The target is an HPr domain-containing protein from Exiguobacterium. The site considered here is a helical surface, where histidine, arginine and threonine side chains lie beside a hydrophobic patch of proline, valine and leucines. The binder is a nanobody that covers this site with its three CDR loops and part of its framework.

Target sequence: MEKTYHVTVERGFATLLTRCAHFALAHNVVIRLDSFRLEPTPEALVEALALPIGTHTELRLTVNDDSTVDEFERFLSTYQL

Starting nanobody: QVQLQESGGGLVQAGGSLRLSCTTSGLTSSIFSISWFRQAPGEEREFVGAIVLGDGGTDYADSVKGRFTISRDNAKNTFYLQMNSLKTEDTAVYYCAALVNVSPGGIRAKLYWGQGTQVTVSS

A model of the two together, with the target as the first chain:
């Protein structure tokens, strides 16, 4: 299943992107940010910080595990969706 | 540039505990996150867990969640991986890695690796 989130963050976006890359690694999933992909690889840690992402970004998470979705949503709640 | 040194590896029986340390030096104020990876012979490096310095948030691979904990000691520029309830499957060389912003005003990042410490879990 795929879940889509809209993120609006004016400060701390580098932290959000880094957490997304860690989440991808931790759960072996791909996270999409607009047209860009964060793969579950160490290289994605570096690539996440170079993404040309604005303050309004669409995040897409594809998983079949409800506890993983719940964990991601708890994380995102700190960034004012 | 950032330098990393792992320590605390060794031989431990299954069910036991071990704490690894990752001591950082150099431009440590530019570190965004500290991650732990491990590599068993003939396999690719596997993510274990990470801590983001900005918000203190942690993420762990599903295979270690509930058993491993990452913490930091700011006074010593040191990060720990506490490993409990160890299994033979946890046998690997453990690496810490630092995600560093190499352009303080920019968006350039680099990943620095330590040299690794061996953990062996015997049955």
């Amino acid at each position: 299943m795929e879940k889509t989130y809209h993120v609006t963050v004016e400060r701390g976006f580098a932290t959000l992107l880094t957490r997304c890359a860690h989440f991808a690694l931790a759960h072996n999933v791909v996270i999409r940010l607009d047209s860009f992909r964060l793969e579950p690889t160490p290289e994605a840690l570096v690539e996440a910080l170079a993404l040309p992402i604005g303050t309004h970004t669409e995040l897409r998470l594809t998983v079949n595990d409800d506890s993983t979705v719940d964990e991601f949503e708890r994380f995102l709640s700190t960034y004012q969706l | 540039q950032v330098q990393l040194q792992e320590s605390g590896g060794g031989l431990v029986q299954a069910g036991g505990s071990l704490r690894l340390s990752c001591t950082t030096s150099g431009l440590t104020s530019s570190i965004f996150s500290i991650s732990w990876f491990r590599q068993a012979p003939g396999e690719e490096r596997e993510f274990v867990g990470a801590i983001v310095l900005g918000d203190g948030g942690t993420d762990y691979a599903d295979s270690v969640k509930g058993r491993f904990t990452i913490s930091r000691d700011n006074a010593k520029n040191t990060f720990y991986l506490q490993m409990n309830s160890l299994k033979t499957e946890d046998t690997a060389v453990y690496y810490c890695a630092a995600l560093v912003n190499v352009s303080p005003g920019g968006i350039r990042a680099k990943l620095y690796w330590g040299q690794g410490t061996q953990v062996t879990v015997s049955s």

However plausible they seem, all structures and binding effects described here are computed, not measured. Residues are numbered sequentially along each chain, not by an antibody scheme. Each step mutates the reference, the best nanobody so far, and is compared with it.

## Step 1: Gly57Asn and Leu111Ile

Gly57 in CDR2 grazes target Arg19, while Leu111 in CDR3 rests on target Pro42 and Leu45. With both mutated, predicted affinity is far lower. No reliable binding arrangement emerges, so neither mutation can be singled out.

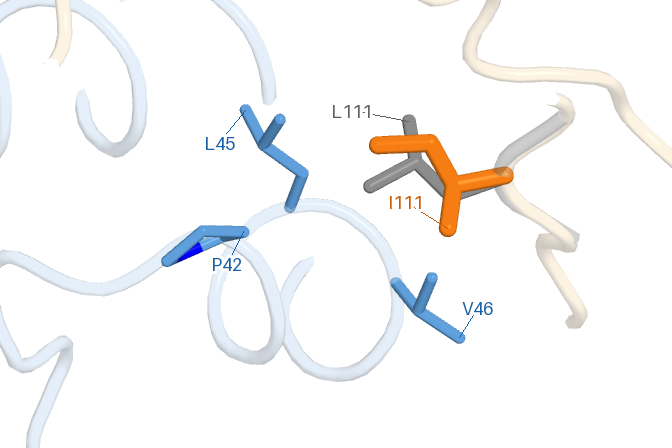
Leu111Ile overlaid on the reference pose near target Pro42, Leu45 and Val46, with the old side chain gray, the new one orange and target residues blue. Here and below, any dashes link polar atoms that lie close in one sampled model; the text goes by what most predictions agree on, which may be fewer bonds.

## Step 2: Phe32Val and Ile107Asp

Phe32 in CDR1 contacts target Leu49, and Ile107 in CDR3 contacts target Leu49 and Ala50. The double mutant ranks higher and becomes the reference. Val32 now meets target Thr18, while Asp107 has no lasting partner. The smaller valine may fit more easily, although the gain could come from either mutation.

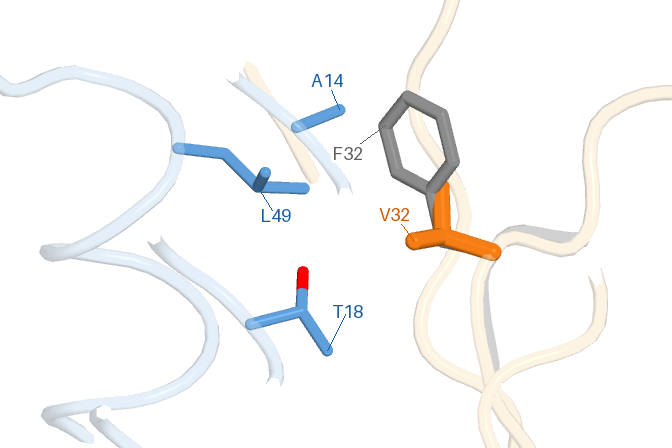
Phe32Val with target Ala14, Thr18 and Leu49.

## Step 3: Ala50Gly

The methyl group of Ala50 in CDR2 lies against target His22. Removing it is expected to enhance affinity, and the mutation is kept. Gly50 hardly reaches the histidine, but binder Phe47 and Val52 now contact it, and binder Asp55 settles against target Arg19. Binder Ala109 loses target Val46. The extra room probably lets neighboring side chains close around the histidine ring.

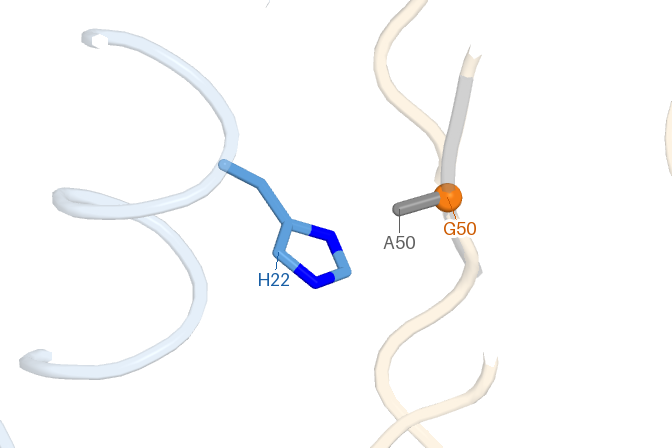
Ala50Gly with target His22.

## Step 4: Gly57Tyr

Gly57, at the edge of target Arg19, receives an aromatic side chain. The result is a poorer predicted binder and is set aside. Tyr57 does lie against the arginine, but binder Phe47, Val52 and Asp55 lose packing with target His22, Thr15 and Arg19, respectively. Although binder Asp59 also gains contacts, the ring seems to disturb more than it adds.

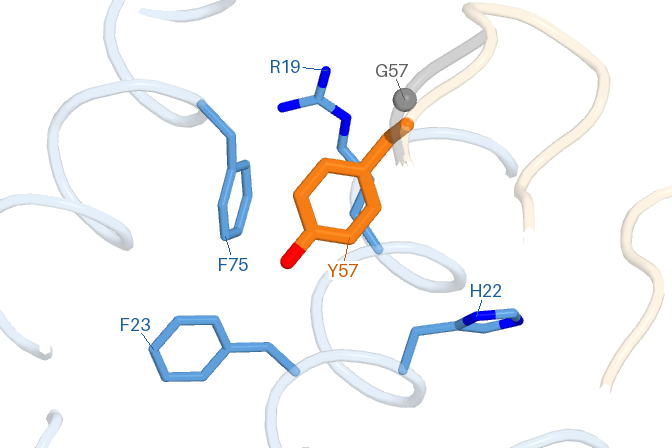
Gly57Tyr with target Arg19, His22, Phe23 and Phe75.

## Step 5: Val52Thr and Asp59Met

In CDR2, Val52 touches target Thr15, Thr18, Arg19 and His22, while Asp59 forms a salt bridge with that arginine and leans on that histidine. The pair ranks lower and is dropped. Thr52 keeps all of valine's partners except His22, and Met59 contacts target His22 and Phe23 without a salt bridge. The hydrogen bond to His22 passes from binder Ser33 to Ser35. A hydroxyl in a packed position, the lost charge, or both could be responsible.

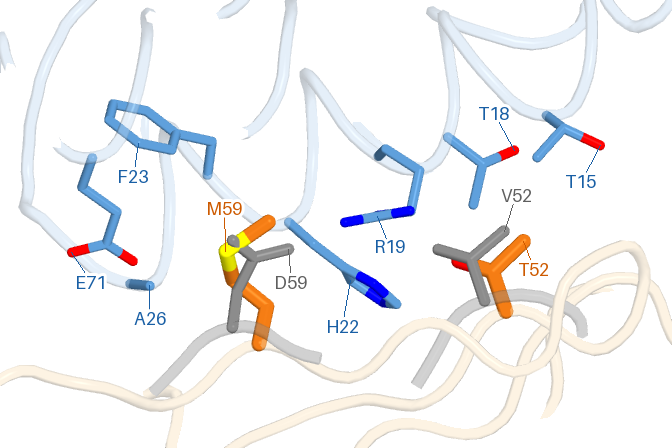
Val52Thr and Asp59Met with target Thr15, Thr18, Arg19, His22 and Phe23.

## Step 6: Gly50Ala and Leu111Phe

Gly50 leaves space beside target His22, and Leu111 covers target Pro42 and Leu45. Enlarging both has a strongly negative predicted effect, so the reference stands. The complex cannot be modelled with confidence, which leaves crowding as only a possible explanation.

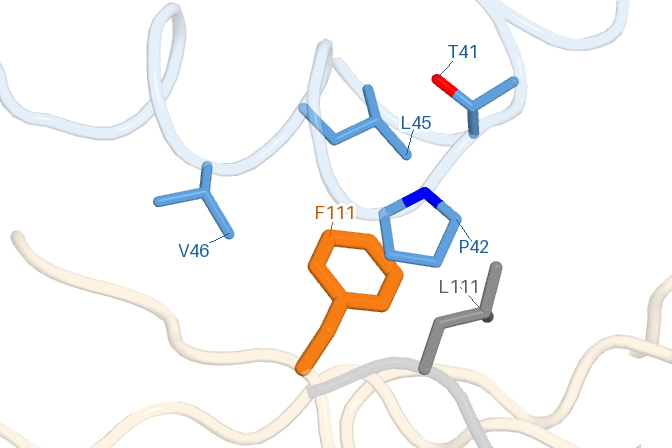
Leu111Phe with target Thr41, Pro42, Leu45 and Val46.

## Step 7: Asp59Glu and Ser103Tyr

Asp59 pairs with target Arg19 and touches His22, whereas Ser103 in CDR3 makes no consistent target contact. Predicted affinity is higher, and both mutations carry forward. Glu59 gives up the salt bridge, lies along target His22, Phe23 and Ala26, and hydrogen-bonds to target His27. Binder Ser35 gains a hydrogen bond to target His22, and binder Phe37 reaches target Leu45. Glutamate's extra methylene plausibly supplies useful reach. Tyr103 still has no stable target partner, but an indirect contribution cannot be excluded.

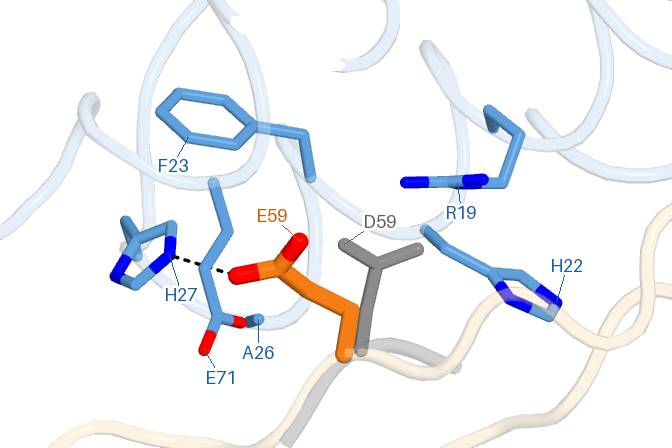
Asp59Glu with target Arg19, His22, Phe23, Ala26 and His27.

## Step 8: Asp55Tyr and Leu99Gly

Asp55 in CDR2 touches target Thr15 and forms a salt bridge with target Arg19. Leu99 in CDR3 sits on target Leu45, Val46 and Leu49. The variant ranks far lower and is discarded. It has no dependable docked structure, perhaps because a charge pair and a hydrophobic anchor disappear together.

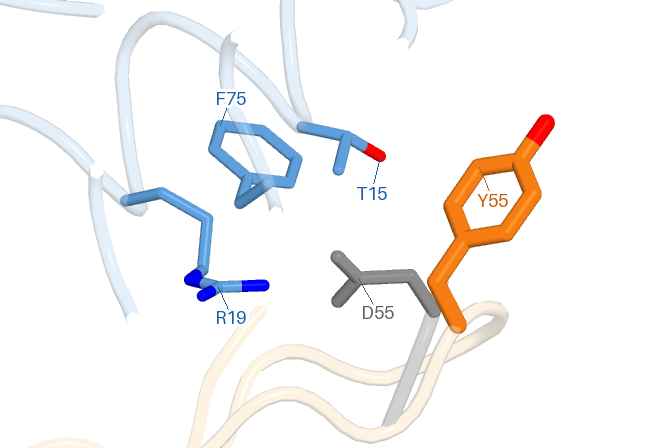
Asp55Tyr overlaid on the reference pose near target Thr15, Arg19 and Phe75.

## Step 9: Ala109Gly

Ala109 in CDR3 places its methyl group against target Leu49. Trimming it is expected to reduce affinity, so alanine stays. Gly109 only brushes target Val46 and Leu49. The likely cost is a small hydrophobic contact, possibly along with a floppier loop.

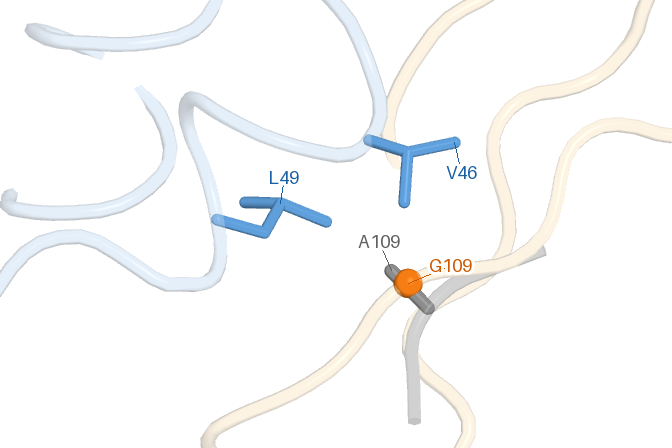
Ala109Gly with target Val46 and Leu49.

## Step 10: Ile34Asp and Gly57Pro

Ile34 in CDR1 and Gly57 make only marginal contact with target His22 and Arg19, respectively. Mutating both gives a much poorer predicted binder, which is not kept. There is no trustworthy interface to explain why. Aspartate may put a charge into the nanobody's core, and proline may strain the CDR2 backbone.

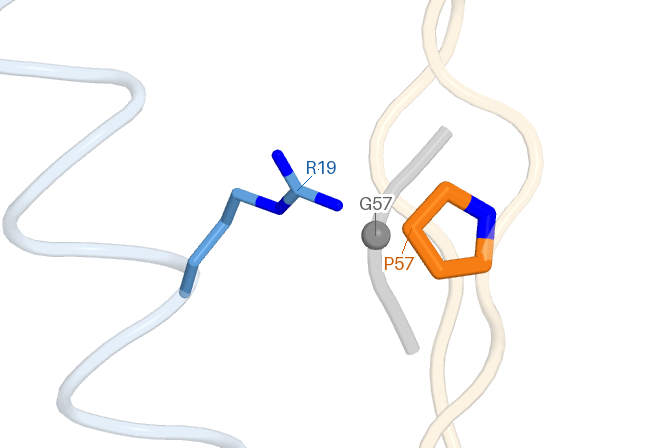
Gly57Pro with target Arg19.

## Step 11: Gly50Thr and Asp55Trp

Gly50 borders target His22, while Asp55 engages target Thr15 and Arg19. Predicted affinity is far lower, and neither mutation is retained. The nanobody's placement becomes uncertain. Threonine could crowd the histidine, and tryptophan cannot replace the salt bridge, but their effects are not separated here.

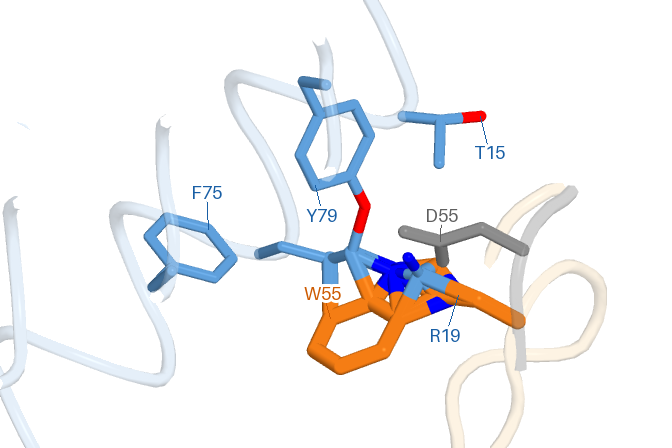
Asp55Trp with target Thr15, Arg19, Phe75 and Tyr79.

## Step 12: Ser33Leu and Asp55Glu

Ser33 in CDR1 hydrogen-bonds to target His22, and Asp55 is the charge partner of target Arg19. The predicted effect is strongly negative, leaving the reference unchanged. No convincing complex forms in the model. Leucine lacks serine's hydroxyl and may be too bulky, while glutamate keeps the charge but could misplace it.

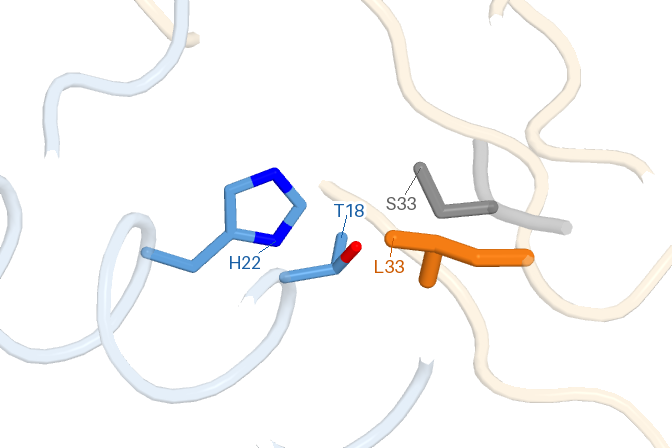
Ser33Leu with target Thr18 and His22.

## Step 13: Val52Tyr and Leu99Gln

Val52 fits against target Thr15, Thr18 and Arg19, and Leu99 against target Leu45, Val46 and Leu49. This combination ranks far lower and is dropped. The nanobody shifts, with Tyr52 retaining only Thr15 and Gln99 leaving the hydrophobic patch to hydrogen-bond with Thr18. Binder Ser33 and Glu59 lose their hydrogen bonds to the target histidines. Added bulk and polarity probably pull the interface out of register.

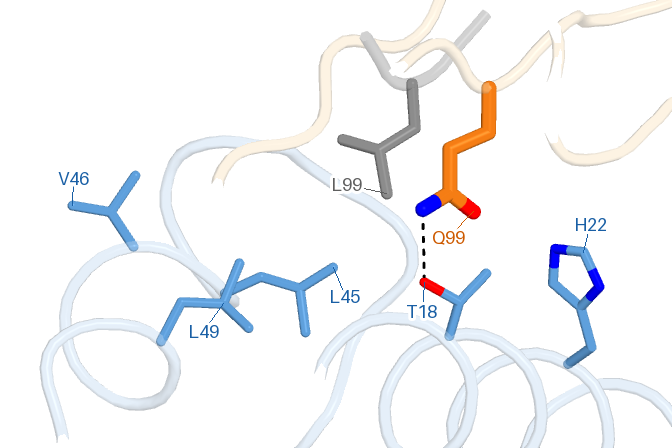
Leu99Gln with target Thr18, Leu45, Val46 and Leu49.

## Step 14: Leu99Phe

Here Leu99 alone changes, replacing its aliphatic contact with target Leu45, Val46 and Leu49 by an aromatic side chain. The mutation is expected to reduce affinity greatly, so leucine remains. Phe99 contacts target Pro42 and Leu45, while binder Phe37 and Leu111 both lose Leu45, and binder Asp62 loses its hydrogen bond to target His27. The ring appears to displace its neighbors, suggesting that shape matters as well as hydrophobicity.

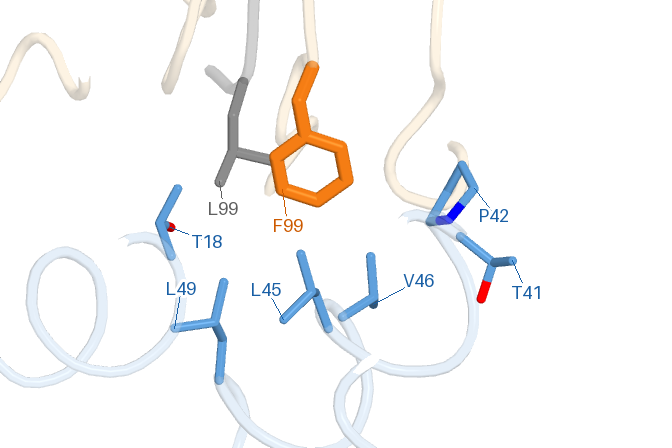
Leu99Phe with target Pro42, Leu45, Val46 and Leu49.

## Step 15: Ser33Trp

Ser33, a hydrogen-bond partner of target His22, is now mutated on its own. Predicted affinity is much lower, and serine is retained. The variant cannot be placed reliably on the target. As with leucine at this position, a larger side chain without the hydroxyl probably suits the space beside the histidine poorly.

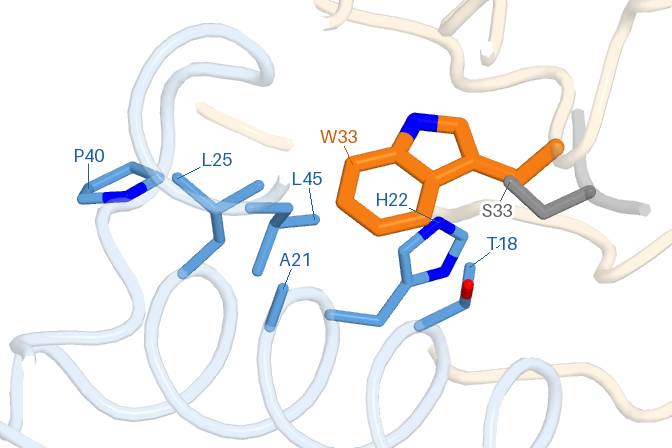
Ser33Trp with target Thr18, Ala21, His22 and Leu25.

## Step 16: Gly50Ala

Gly50, in light contact with target His22, regains its original methyl group. The variant ranks lower, so glycine stays. Ala50 presses on the histidine again, while binder Phe37 loses target Leu45 and binder Val52 loses target Thr15. In agreement with step 3, this local contact seems to come at the expense of the wider fit.

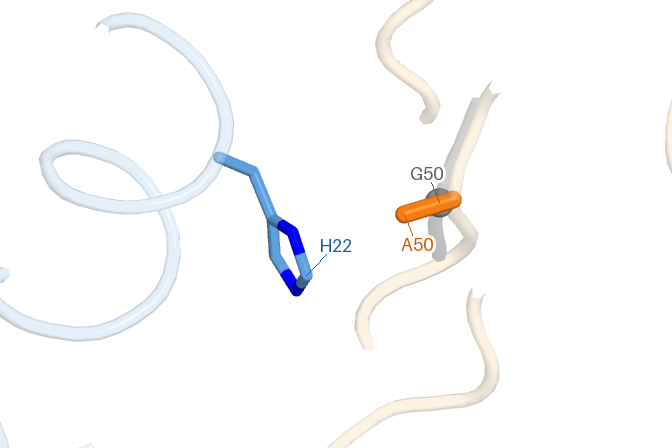
Gly50Ala with target His22.

## The resulting design

The best design is the reference from step 7, carrying Phe32Val, Ala50Gly, Asp59Glu, Ser103Tyr and Ile107Asp. Its predicted affinity is far higher than that of the starting nanobody, and its interface is modelled with confidence. Of its mutations, only Ala50Gly is assessed in isolation.

Final nanobody: QVQLQESGGGLVQAGGSLRLSCTTSGLTSSIVSISWFRQAPGEEREFVGGIVLGDGGTEYADSVKGRFTISRDNAKNTFYLQMNSLKTEDTAVYYCAALVNVYPGGDRAKLYWGQGTQVTVSS

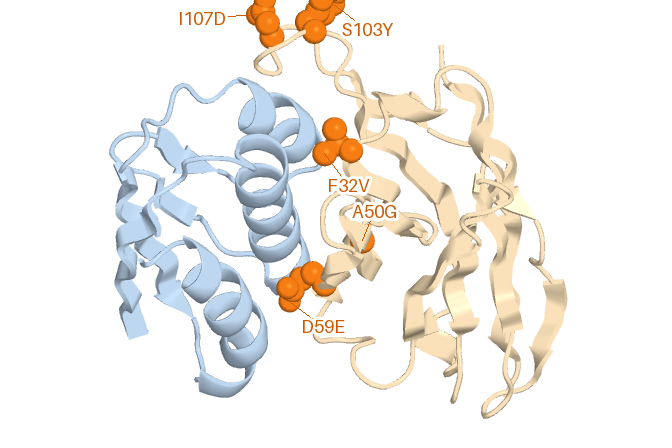
The whole final complex, with the target pale blue, the binder pale orange and side chains that differ from the start as orange spheres.

## What this target wants

Around target His22, the predictions favor small binder residues: serines at 33 and 35 for hydrogen bonds, and glycine at 50 to leave room. Along the same helix, they favor compact valines at binder positions 32 and 52, an aspartate at 55 for target Arg19, and a glutamate at 59 that joins binder Asp62 in reaching target His27. The evidence for these valines and for positions 55 and 59 comes from paired mutations and is less certain.

On the target's hydrophobic patch of Pro42, Leu45, Val46 and Leu49, the predictions favor binder Leu99, Ala109 and probably Leu111. The nanobody's framework aromatics Phe37, Phe47 and Trp113, never varied here, complete the modelled packing.

The changes to avoid are added bulk at binder positions 33, 50 and 57, an aromatic ring at 99, and loss of the methyl group at 109. A new contact is worth little in these models if it unsettles the ones around it.